# Mutating a nanobody against a Rhizobium TetR-type protein

The target, an HTH TetR-type domain-containing protein from Rhizobium: MWLGKGRTRGFDRDVALEVAMQLFWRRGFVGTSVSDLCTAMGITSPSMYAAFGNKEALYQASLEHFSETRGLPIWLKVMEAKTARETVETLLNCTVNAYTDHNQPLGCMSTLAIVTQDESPKLAELVKAGRESTYQMLSEKFQAAVDSGEFRPDTDVASLARVYLTMLQGISIQARDGAPRDALLAMVTAMMAGWNAITQQGD

The starting binder, a nanobody: QVQLVESGGALVQPGGSLRLSCAASGFTVSTAYTRWYRQAPGKEREWVAGMNIIIFLISYEDSVKGRFTISRDDARNTVYLQMNSLKPEDTAVYYCNVLYFGEYWGQGTQVTVSS

Computed backbone of the complex, before any changes:
């Protein structure tokens, strides 16, 4: 089915990209062959190379497609939060709901993307940069919480950012392993009930 | 406080190049969804490019793809829009925009592409 004018390839690039993205999401960069990709997308190797470049470029395009279609809605919801507590609660709950949907691969493609320097220096740096930026976003939100009085002035913001980043990443691993949505939501509830103790705020 | 200050707008000839800068304060540019918009006279403001490193999103409006590049300098906490192969239809006020626990706009910088 054609989605727009000007395509000369005999296939729909966006549909093919969604197929490739889901295959990479399930199997990873190394675990997915060019032959498997072409078979799943229903196109030839020359057509794949013409549309996307090489396997590395297709994997990067797949991560970008995942981010736009699955990541951005979560991120936009998180950006509506007003407090550090709301930020964390929204992030953890949205992540559980999005990555326990059995109509698609389980867990976050971006979180679970492990690419070594030997496999691809470019991809290794890309996935690392995304995880580091998430840490920085949490750290800055927690520092803003100190500045506004939500957190005590002596709060260890960096350590708290690591705690919640670790929980966020652990959700994807457990979701990939088949942990039920309700079990992971219950875990988030337990974590949020301990907010004052974990963040070392009064009461 | 989040603040955005654009600079670099100028008059250039068709085919020329120009780099816009957006100096940011109150947040780290790599933790936000940073965007460039433009508004031509009598037209609605339109999205041009966006960058969100957390979710691996760098994207461009179709008419600027391949000609414009969004980038950042973390040391200066500044976002750039490199504009190459400029055309008269690129004439507009260019605005820096950030989504970071709220939406914030800069004041705009004028780009004019004319012989």
């Amino acid at each position: 089915m054609w989605l727009g004018k000007g395509r000369t390839r005999g296939f729909d690039r966006d549909v093919a990209l969604e197929v490739a993205m889901q295959l990479f999401w399930r199997r990873g960069f190394v675990g997915t062959s060019v032959s498997d990709l072409c078979t799943a997308m229903g196109i030839t190797s020359p057509s794949m190379y013409a549309a996307f470049g090489n396997k590395e470029a297709l994997y990067q395009a797949s991560l970008e497609h995942f981010s736009e279609t699955r990541g951005l809605p979560i991120w936009l919801k998180v950006m509506e939060a007003k407090t550090a507590r709301e930020t964390v609660e929204t992030l953890l709950n949205c992540t559980v709901n999005a990555y326990t949907d059995h109509n698609q691969p389980l867990g976050c493609m971006s979180t679970l993307a492990i690419v070594t320097q030997d496999e691809s220096p470019k991809l290794a740096e890309l996935v690392k940069a995304g995880r580091e930026s998430t840490y920085q976003m949490l750290s800055e939100k927690f520092q803003a919480a100190v500045d506004s009085g939500e957190f005590r002035p002596d709060t260890d913001v960096a350590s708290l950012a690591r705690v919640y980043l670790t929980m966020l990443q652990g959700i994807s691993i457990q979701a990939r392993d088949g942990a039920p949505r309700d079990a992971l939501l219950a875990m988030v509830t337990a974590m949020m009930a301990g907010w004052n103790a974990i963040t070392q705020q009064g009461d | 406080q989040v603040q955005l200050v654009e600079s670099g707008g100028a008059l250039v000839q068709p085919g020329g190049s120009l780099r816009l800068s957006c100096a940011a304060s109150g947040f780290t540019v790599s933790t936000a969804y940073t965007r460039w918009y433009r508004q031509a006279p009598g037209k609605e403001r339109e999205w041009v490019a966006g960058m969100n490193i957390i979710i691996f999103l760098i994207s461009y409006e179709d008419s600027v793809k391949g000609r414009f590049t969004i980038s950042r300098d973390d040391a200066r906490n500044t976002v750039y829009l490199q504009m190459n192969s400029l055309k008269p239809e690129d004439t507009a006020v260019y605005y820096c925009n950030v989504l970071y626990f709220g939406e914030y706009w800069g004041q705009g910088t004028q780009v004019t592409v004319s012989s």

The site is mostly helical. It includes the target's nonpolar Leu72, Trp75, Met79 and Met137, along with its polar Ser67, Ser133 and Glu140. All three binder CDR loops reach it, and numbering is sequential along each chain.

Nothing here is measured in a laboratory: structures and outcomes alike are computed. Each step mutates the running best, initially the starting binder.

## Step 1: Tyr33Lys

Problem: Which is predicted to bind more strongly, Tyr33Lys or the running best?

Solution: The running best, by far. Tyr33 in CDR1 rests against target Leu72, while the variant cannot be placed reliably. A flexible, charged chain probably replaces the ring poorly.

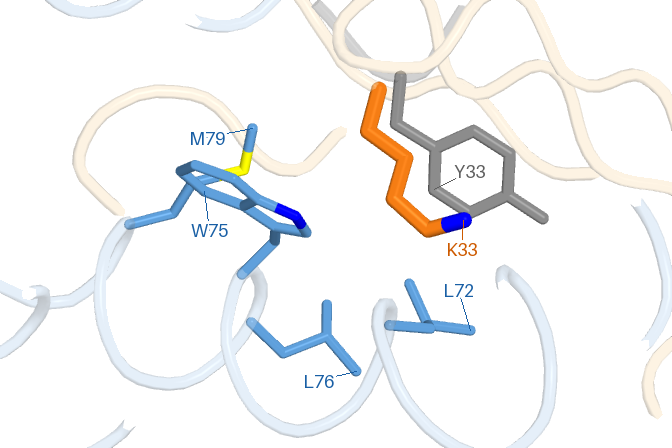
Tyr33Lys near target Leu72 and Trp75, with the old side chain gray, the new one orange and target residues blue. Here and below, any dashes link polar atoms that lie close in one sampled model; some don't hold up in repeat predictions, and the text doesn't count them.

## Step 2: Thr31Ile and Phe101Leu

Problem: What do these mutations do to predicted binding?

Solution: It becomes much weaker, with no dependable pose. Thr31 in CDR1 hydrogen-bonds to target Glu140, which isoleucine's side chain cannot do. Phe101 in CDR3 nestles among target Val78, Met79, Thr87, Met137 and Lys141. Either loss could be responsible.

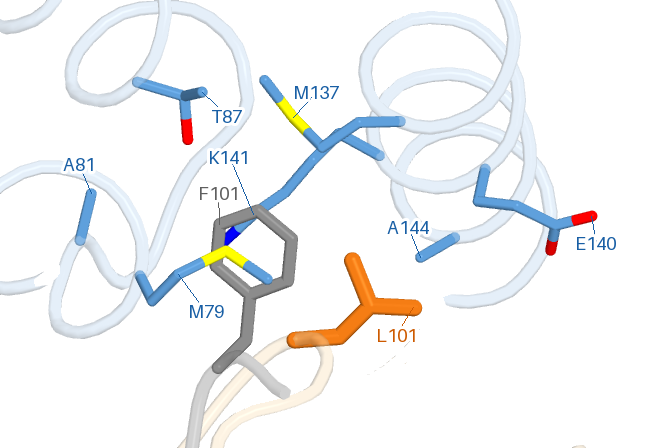
Phe101Leu near target Met79, Thr87 and Met137.

## Step 3: Leu99Asp

Problem: How does Leu99Asp alter the modelled interaction?

Solution: It is greatly diminished, and the pose becomes uncertain. Leu99 in CDR3 lies against target Met79, a greasy neighbour that probably suits a short carboxylate badly.

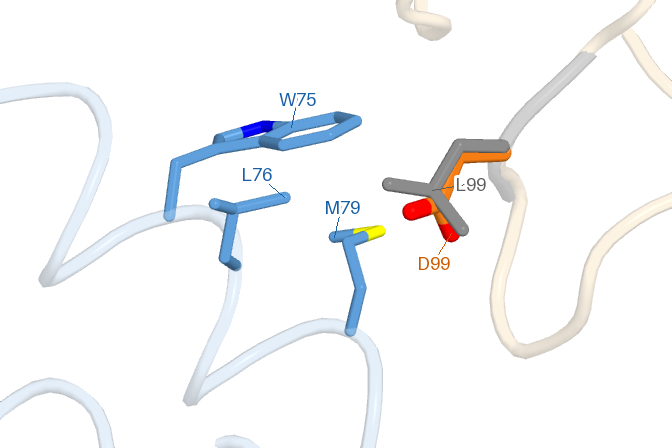
Leu99Asp, overlaid on the earlier pose, near target Leu76 and Met79.

## Step 4: Tyr100Gly

Problem: Is the Tyr100Gly version predicted to be a better binder?

Solution: No, a far poorer one, without a credible pose. Glycine removes Tyr100's hydrogen bond to target Glu140 and may also loosen CDR3.

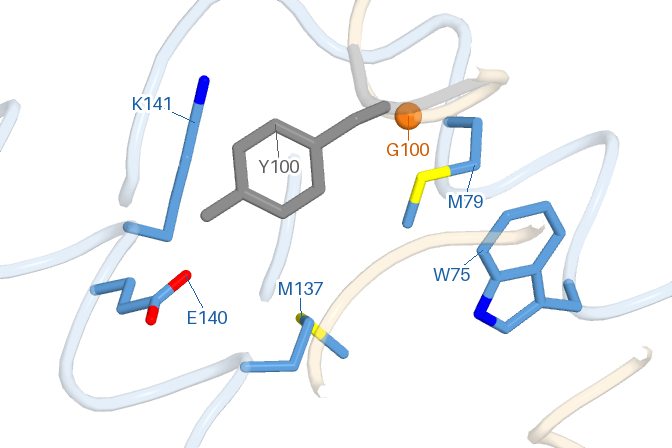
Tyr100Gly, overlaid on the earlier pose, near target Glu140 and Lys141.

## Step 5: Asn52Phe

Problem: Where does Asn52Phe stand in predicted binding?

Solution: Ahead, so it becomes the running best. Asn52 in CDR2 touches target Trp75, and phenylalanine also reaches Met79, apparently filling out a nonpolar patch. Binder Tyr33 gains contact with target Leu76, and binder Phe101 and Gly102 form backbone-to-backbone hydrogen bonds with target Met79.

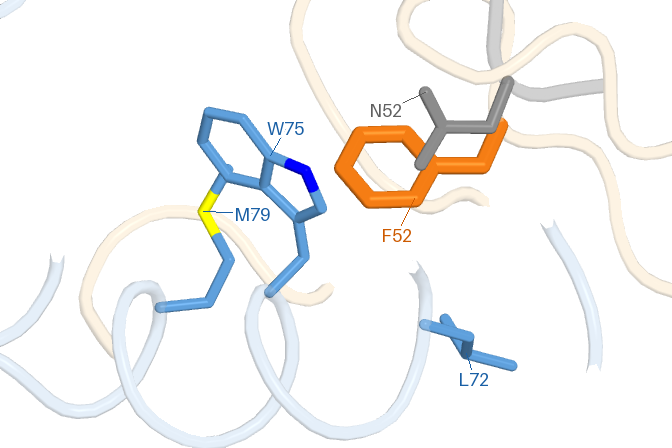
Asn52Phe near target Leu72, Trp75 and Met79.

## Step 6: Tyr33Trp and Leu99Phe

Problem: How is this pair expected to fare?

Solution: Much worse, with no trustworthy pose. Tyr33 covers target Leu72 and Leu76, and Leu99 covers target Leu76 and Met79. Larger side chains may crowd this shared patch, though neither mutation is tested alone.

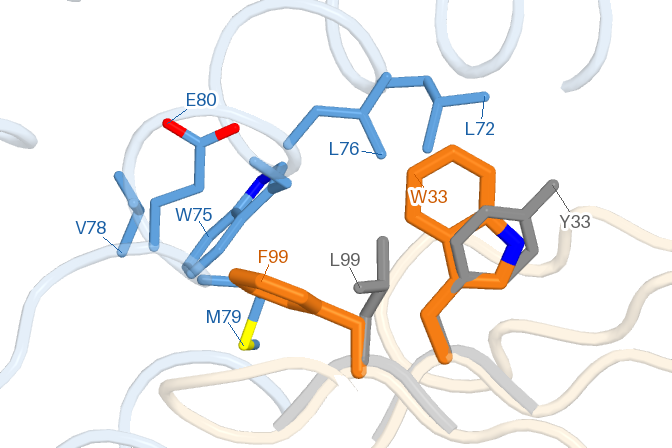
Tyr33Trp and Leu99Phe, overlaid on the earlier pose, near target Leu72, Leu76 and Met79.

## Step 7: Ile53Pro and Tyr100Met

Problem: Does this variant or the running best have stronger predicted binding?

Solution: The running best. Ile53 in CDR2 grazes target Ser133, while proline keeps no consistent contact. Met100 touches target Glu140 without tyrosine's hydrogen bond, and binder Gly102 loses its backbone bond to target Met79. Both mutations may contribute.

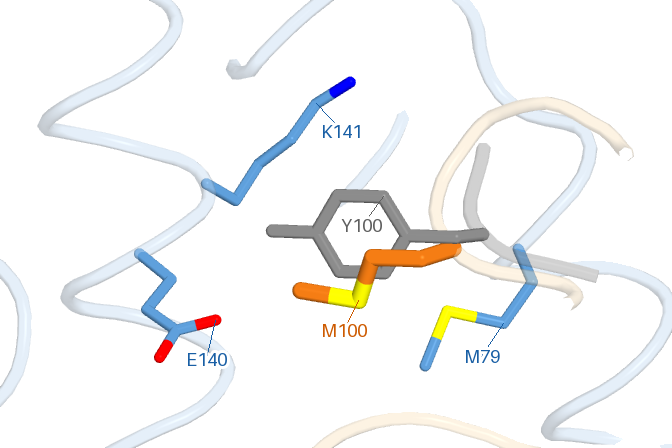
Tyr100Met near target Met79, Glu140 and Lys141.

## Step 8: Ile54His and Leu57Gly

Problem: What consequence do these CDR2 mutations have for predicted binding?

Solution: It weakens sharply. His54 sits by target Gly130 and Ser133, giving up isoleucine's contacts with Trp75 and Met137. Gly57 only brushes target Glu64, whereas leucine lies along Glu68 and Leu72. Binder Phe52 trades target Met79 for Ser67, and binder Ile55 loses its backbone bond to Ser67, suggesting that the loop shifts.

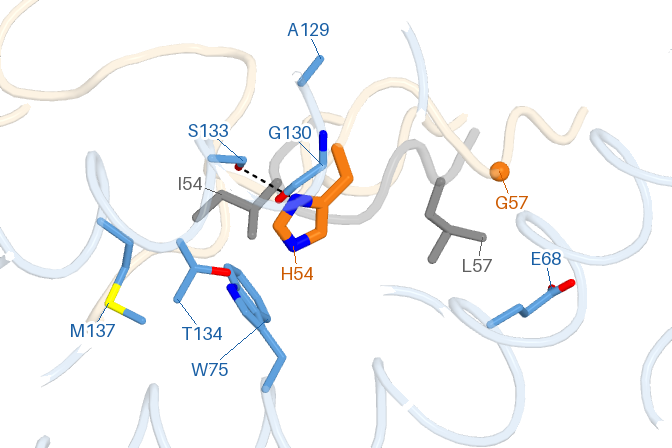
Ile54His and Leu57Gly near target Glu68, Trp75, Ser133 and Met137.

## Step 9: Ile54His

Problem: How does Ile54His alone change the modelled interaction?

Solution: It is probably diminished. Histidine keeps target Trp75, touches Thr134 and hydrogen-bonds to Ser133, but loses Met137. The new bond may not repay the lost nonpolar contact. This milder result suggests that Leu57Gly adds to the loss in step 8.

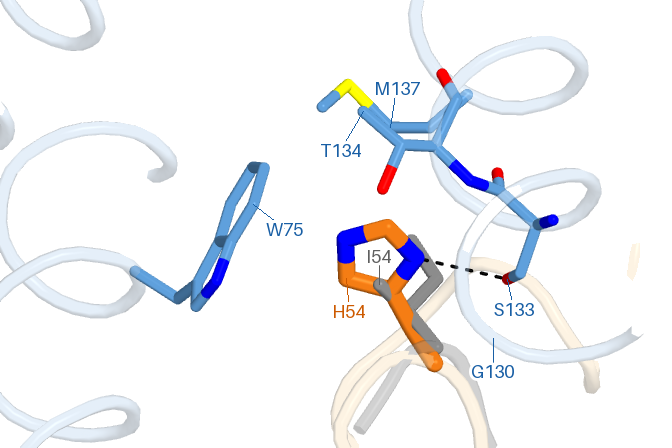
Ile54His near target Trp75, Ser133 and Met137.

## Step 10: Thr28Ser and Phe56Leu

Problem: Does this pair make a better binder in the prediction?

Solution: Yes, and both mutations are carried forward. Ser28 in CDR1 keeps threonine's hydrogen bond to target Glu140 and adds one through its backbone. In CDR2, Phe56 touches target Leu126 and Gly130, while Leu56 meets Leu63, Leu126 and Val127. Leucine may fit this aliphatic cluster better, but the credit cannot be divided.

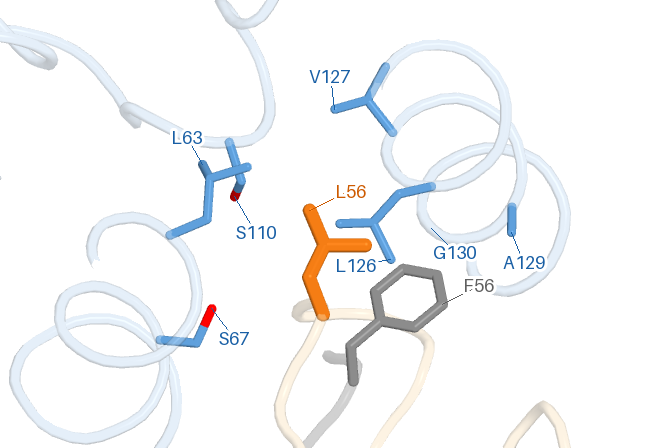
Phe56Leu near target Leu63, Leu126 and Val127.

## Step 11: Tyr33Asp

Problem: Where does Tyr33Asp rank in predicted binding?

Solution: Far behind, with no reliable pose. Aspartate is probably too short and too polar to cover target Leu72 and Leu76 as tyrosine does.

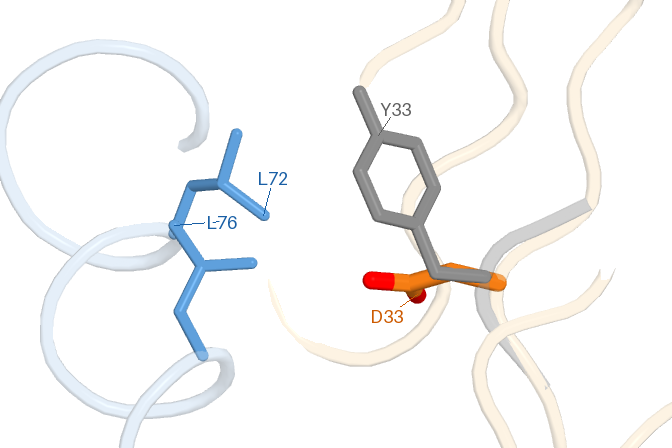
Tyr33Asp, overlaid on the earlier pose, near target Leu72 and Leu76.

## Step 12: Ile54Gln and Leu57Ile

Problem: How does this variant fare in the model?

Solution: Much worse. Gln54 hydrogen-bonds with target Ser133 but abandons Trp75, Thr134 and Met137. Binder Ser28 and Ser30 lose their backbone bonds to target Glu140 and Ser133, respectively. Ile57 keeps leucine's contacts with target Ser67, Glu68 and Leu72, so glutamine is the likelier cause, though it is not isolated.

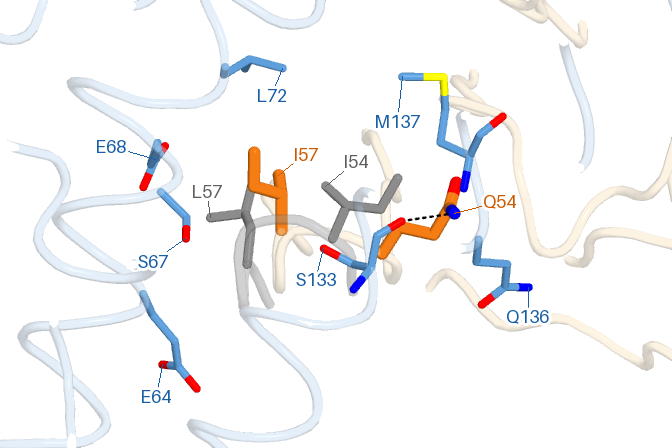
Ile54Gln and Leu57Ile near target Glu68, Leu72, Ser133 and Met137.

## Step 13: Ile53Leu and Leu99Ile

Problem: Which is expected to bind more strongly, this pair or the running best?

Solution: Neither; they look equivalent, and the running best stays. Leu53 touches target Ala129 and Ser133 as isoleucine does, while Ile99 keeps target Met79 but loses Leu76. Preserving size and nonpolar character seems sufficient here.

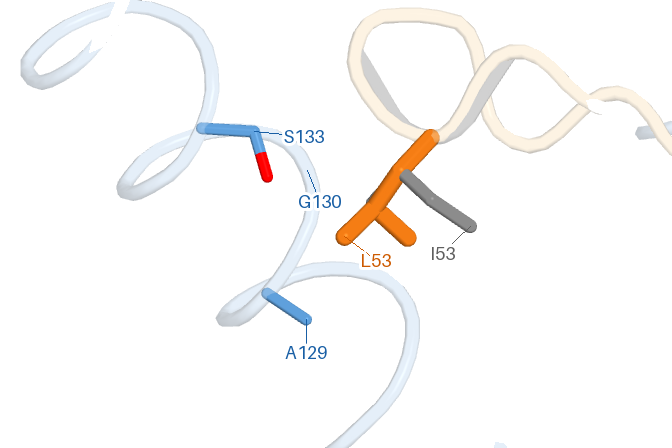
Ile53Leu near target Ala129 and Ser133.

## Step 14: Ser28Asn and Ile55Leu

Problem: What happens to predicted binding with these mutations?

Solution: It becomes weaker. Asn28 still hydrogen-bonds to target Glu140, but no longer through its backbone. Leu55 in CDR2 retains isoleucine's contacts with target Ser67, Leu72 and Trp75 and adds Gly71. Binder Ser30, Ile54 and Leu57 lose their links to target Ser133, Thr134 and Leu72, respectively. Neither mutation can be singled out.

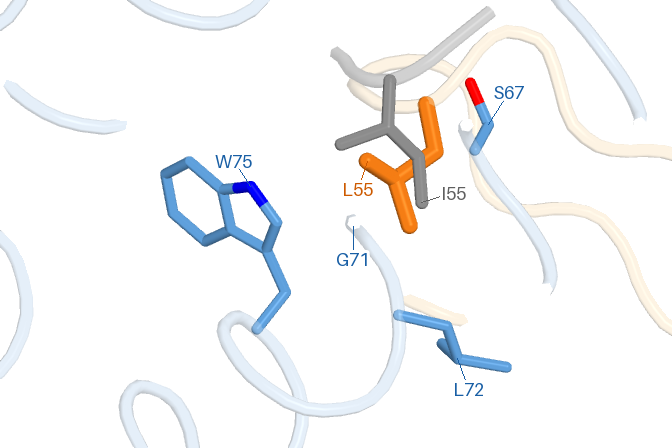
Ile55Leu near target Ser67, Gly71, Leu72 and Trp75.

## Step 15: Ile53Val

Problem: How does Ile53Val affect the computed interaction?

Solution: It is about the same, so Ile53 stays. Valine still reaches target Ala129 and Ser133, suggesting that isoleucine's extra carbon adds little.

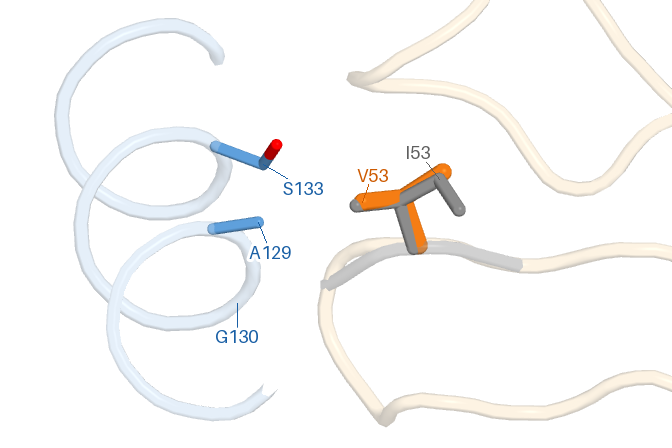
Ile53Val near target Ala129 and Ser133.

## Step 16: Phe101Asn

Problem: Is Phe101Asn a better binder, as modelled?

Solution: No, a far poorer one. Asparagine keeps the backbone bond to target Met79 and forms hydrogen bonds to Lys82 and Lys141, but the ring's packing against Val78, Met79, Thr87 and Met137 disappears. Binder Tyr100 gains target Met79, while binder Ser28 loses its backbone bond to target Glu140. Polar contacts apparently cannot replace a filled pocket.

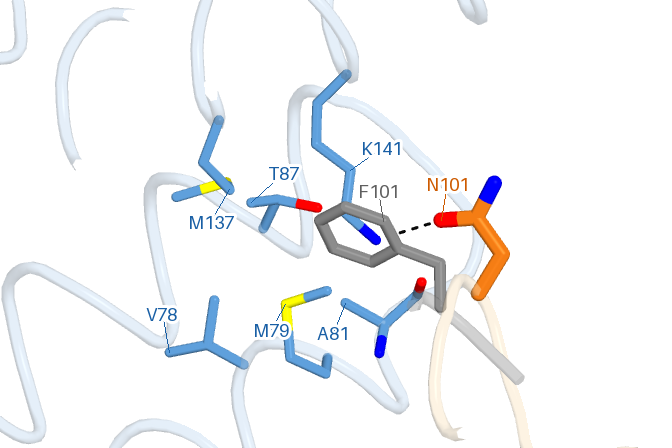
Phe101Asn near target Val78, Thr87, Met137 and Lys141.

## Step 17: Phe101Leu

Problem: Where does Phe101Leu alone stand in predicted binding?

Solution: Far behind. Leucine keeps the backbone bond to target Met79 but leans on Lys82 and Lys141 instead of filling the pocket. Binder Ser28 and Ser30 lose their hydrogen bonds to the target. The ring's size and shape seem to matter, and this mutation could be enough to explain step 2.

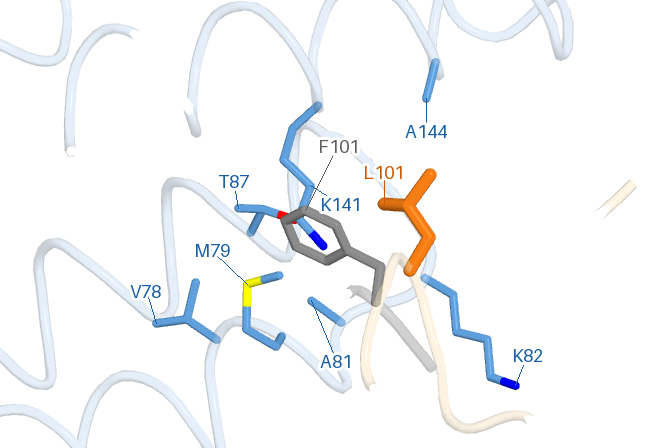
Phe101Leu near target Met79, Lys82, Thr87 and Lys141.

## Step 18: Tyr33Gln and Leu99Ser

Problem: How is this variant predicted to fare?

Solution: Much worse, with no convincing pose. Smaller, polar side chains probably cover target Leu72, Leu76 and Met79 poorly compared with Tyr33 and Leu99, though their separate effects are unknown.

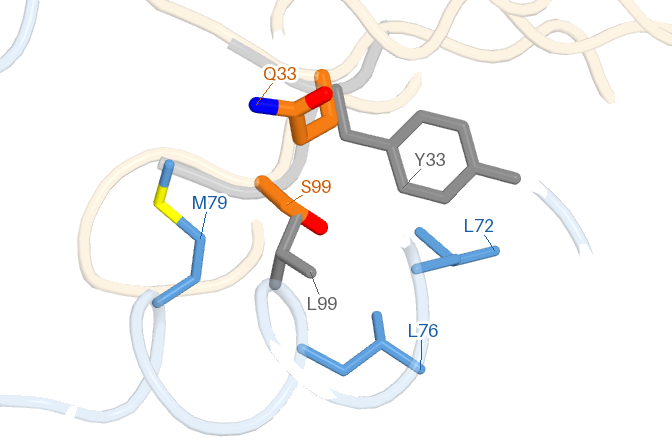
Tyr33Gln and Leu99Ser, overlaid on the earlier pose, near target Leu72, Leu76 and Met79.

## The overall best

The design from step 10 carries Thr28Ser, Asn52Phe and Phe56Leu. It is predicted to bind far better than the start, with a confidently modelled interface.

Its sequence: QVQLVESGGALVQPGGSLRLSCAASGFSVSTAYTRWYRQAPGKEREWVAGMFIIILLISYEDSVKGRFTISRDDARNTVYLQMNSLKPEDTAVYYCNVLYFGEYWGQGTQVTVSS

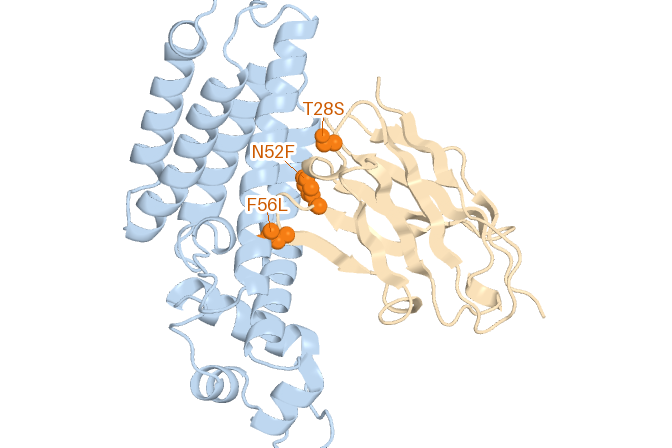
The whole final complex, with the target pale blue, the binder pale orange and side chains that differ from the start as orange spheres.

## What this target wants

The predictions favor close-fitting cover for the target's nonpolar surface. Binder Phe52 spans target Leu72, Trp75 and Met79, while Phe101 fills the pocket by target Val78, Thr87 and Met137. The binder also does best with tyrosine at 33, a branched aliphatic residue at 99, and Ile54, Ile55, Leu56 and Leu57 along CDR2. Position 53 accepts isoleucine, leucine or valine.

Around that core, the favored design hydrogen-bonds to target Glu140 through Ser28, Thr31 and Tyr100, and uses its backbone to bond with target Ser67, Met79 and Ser133. The evidence for Ser28, Thr31, Ile55, Leu56 and Leu57 comes only from paired mutations.

The predictions discourage charge at binder positions 33 and 99, enlarging both together, glycine at 100, and removing the ring at 101. They also disfavor trading nonpolar packing for new hydrogen bonds at 101 and probably at 54.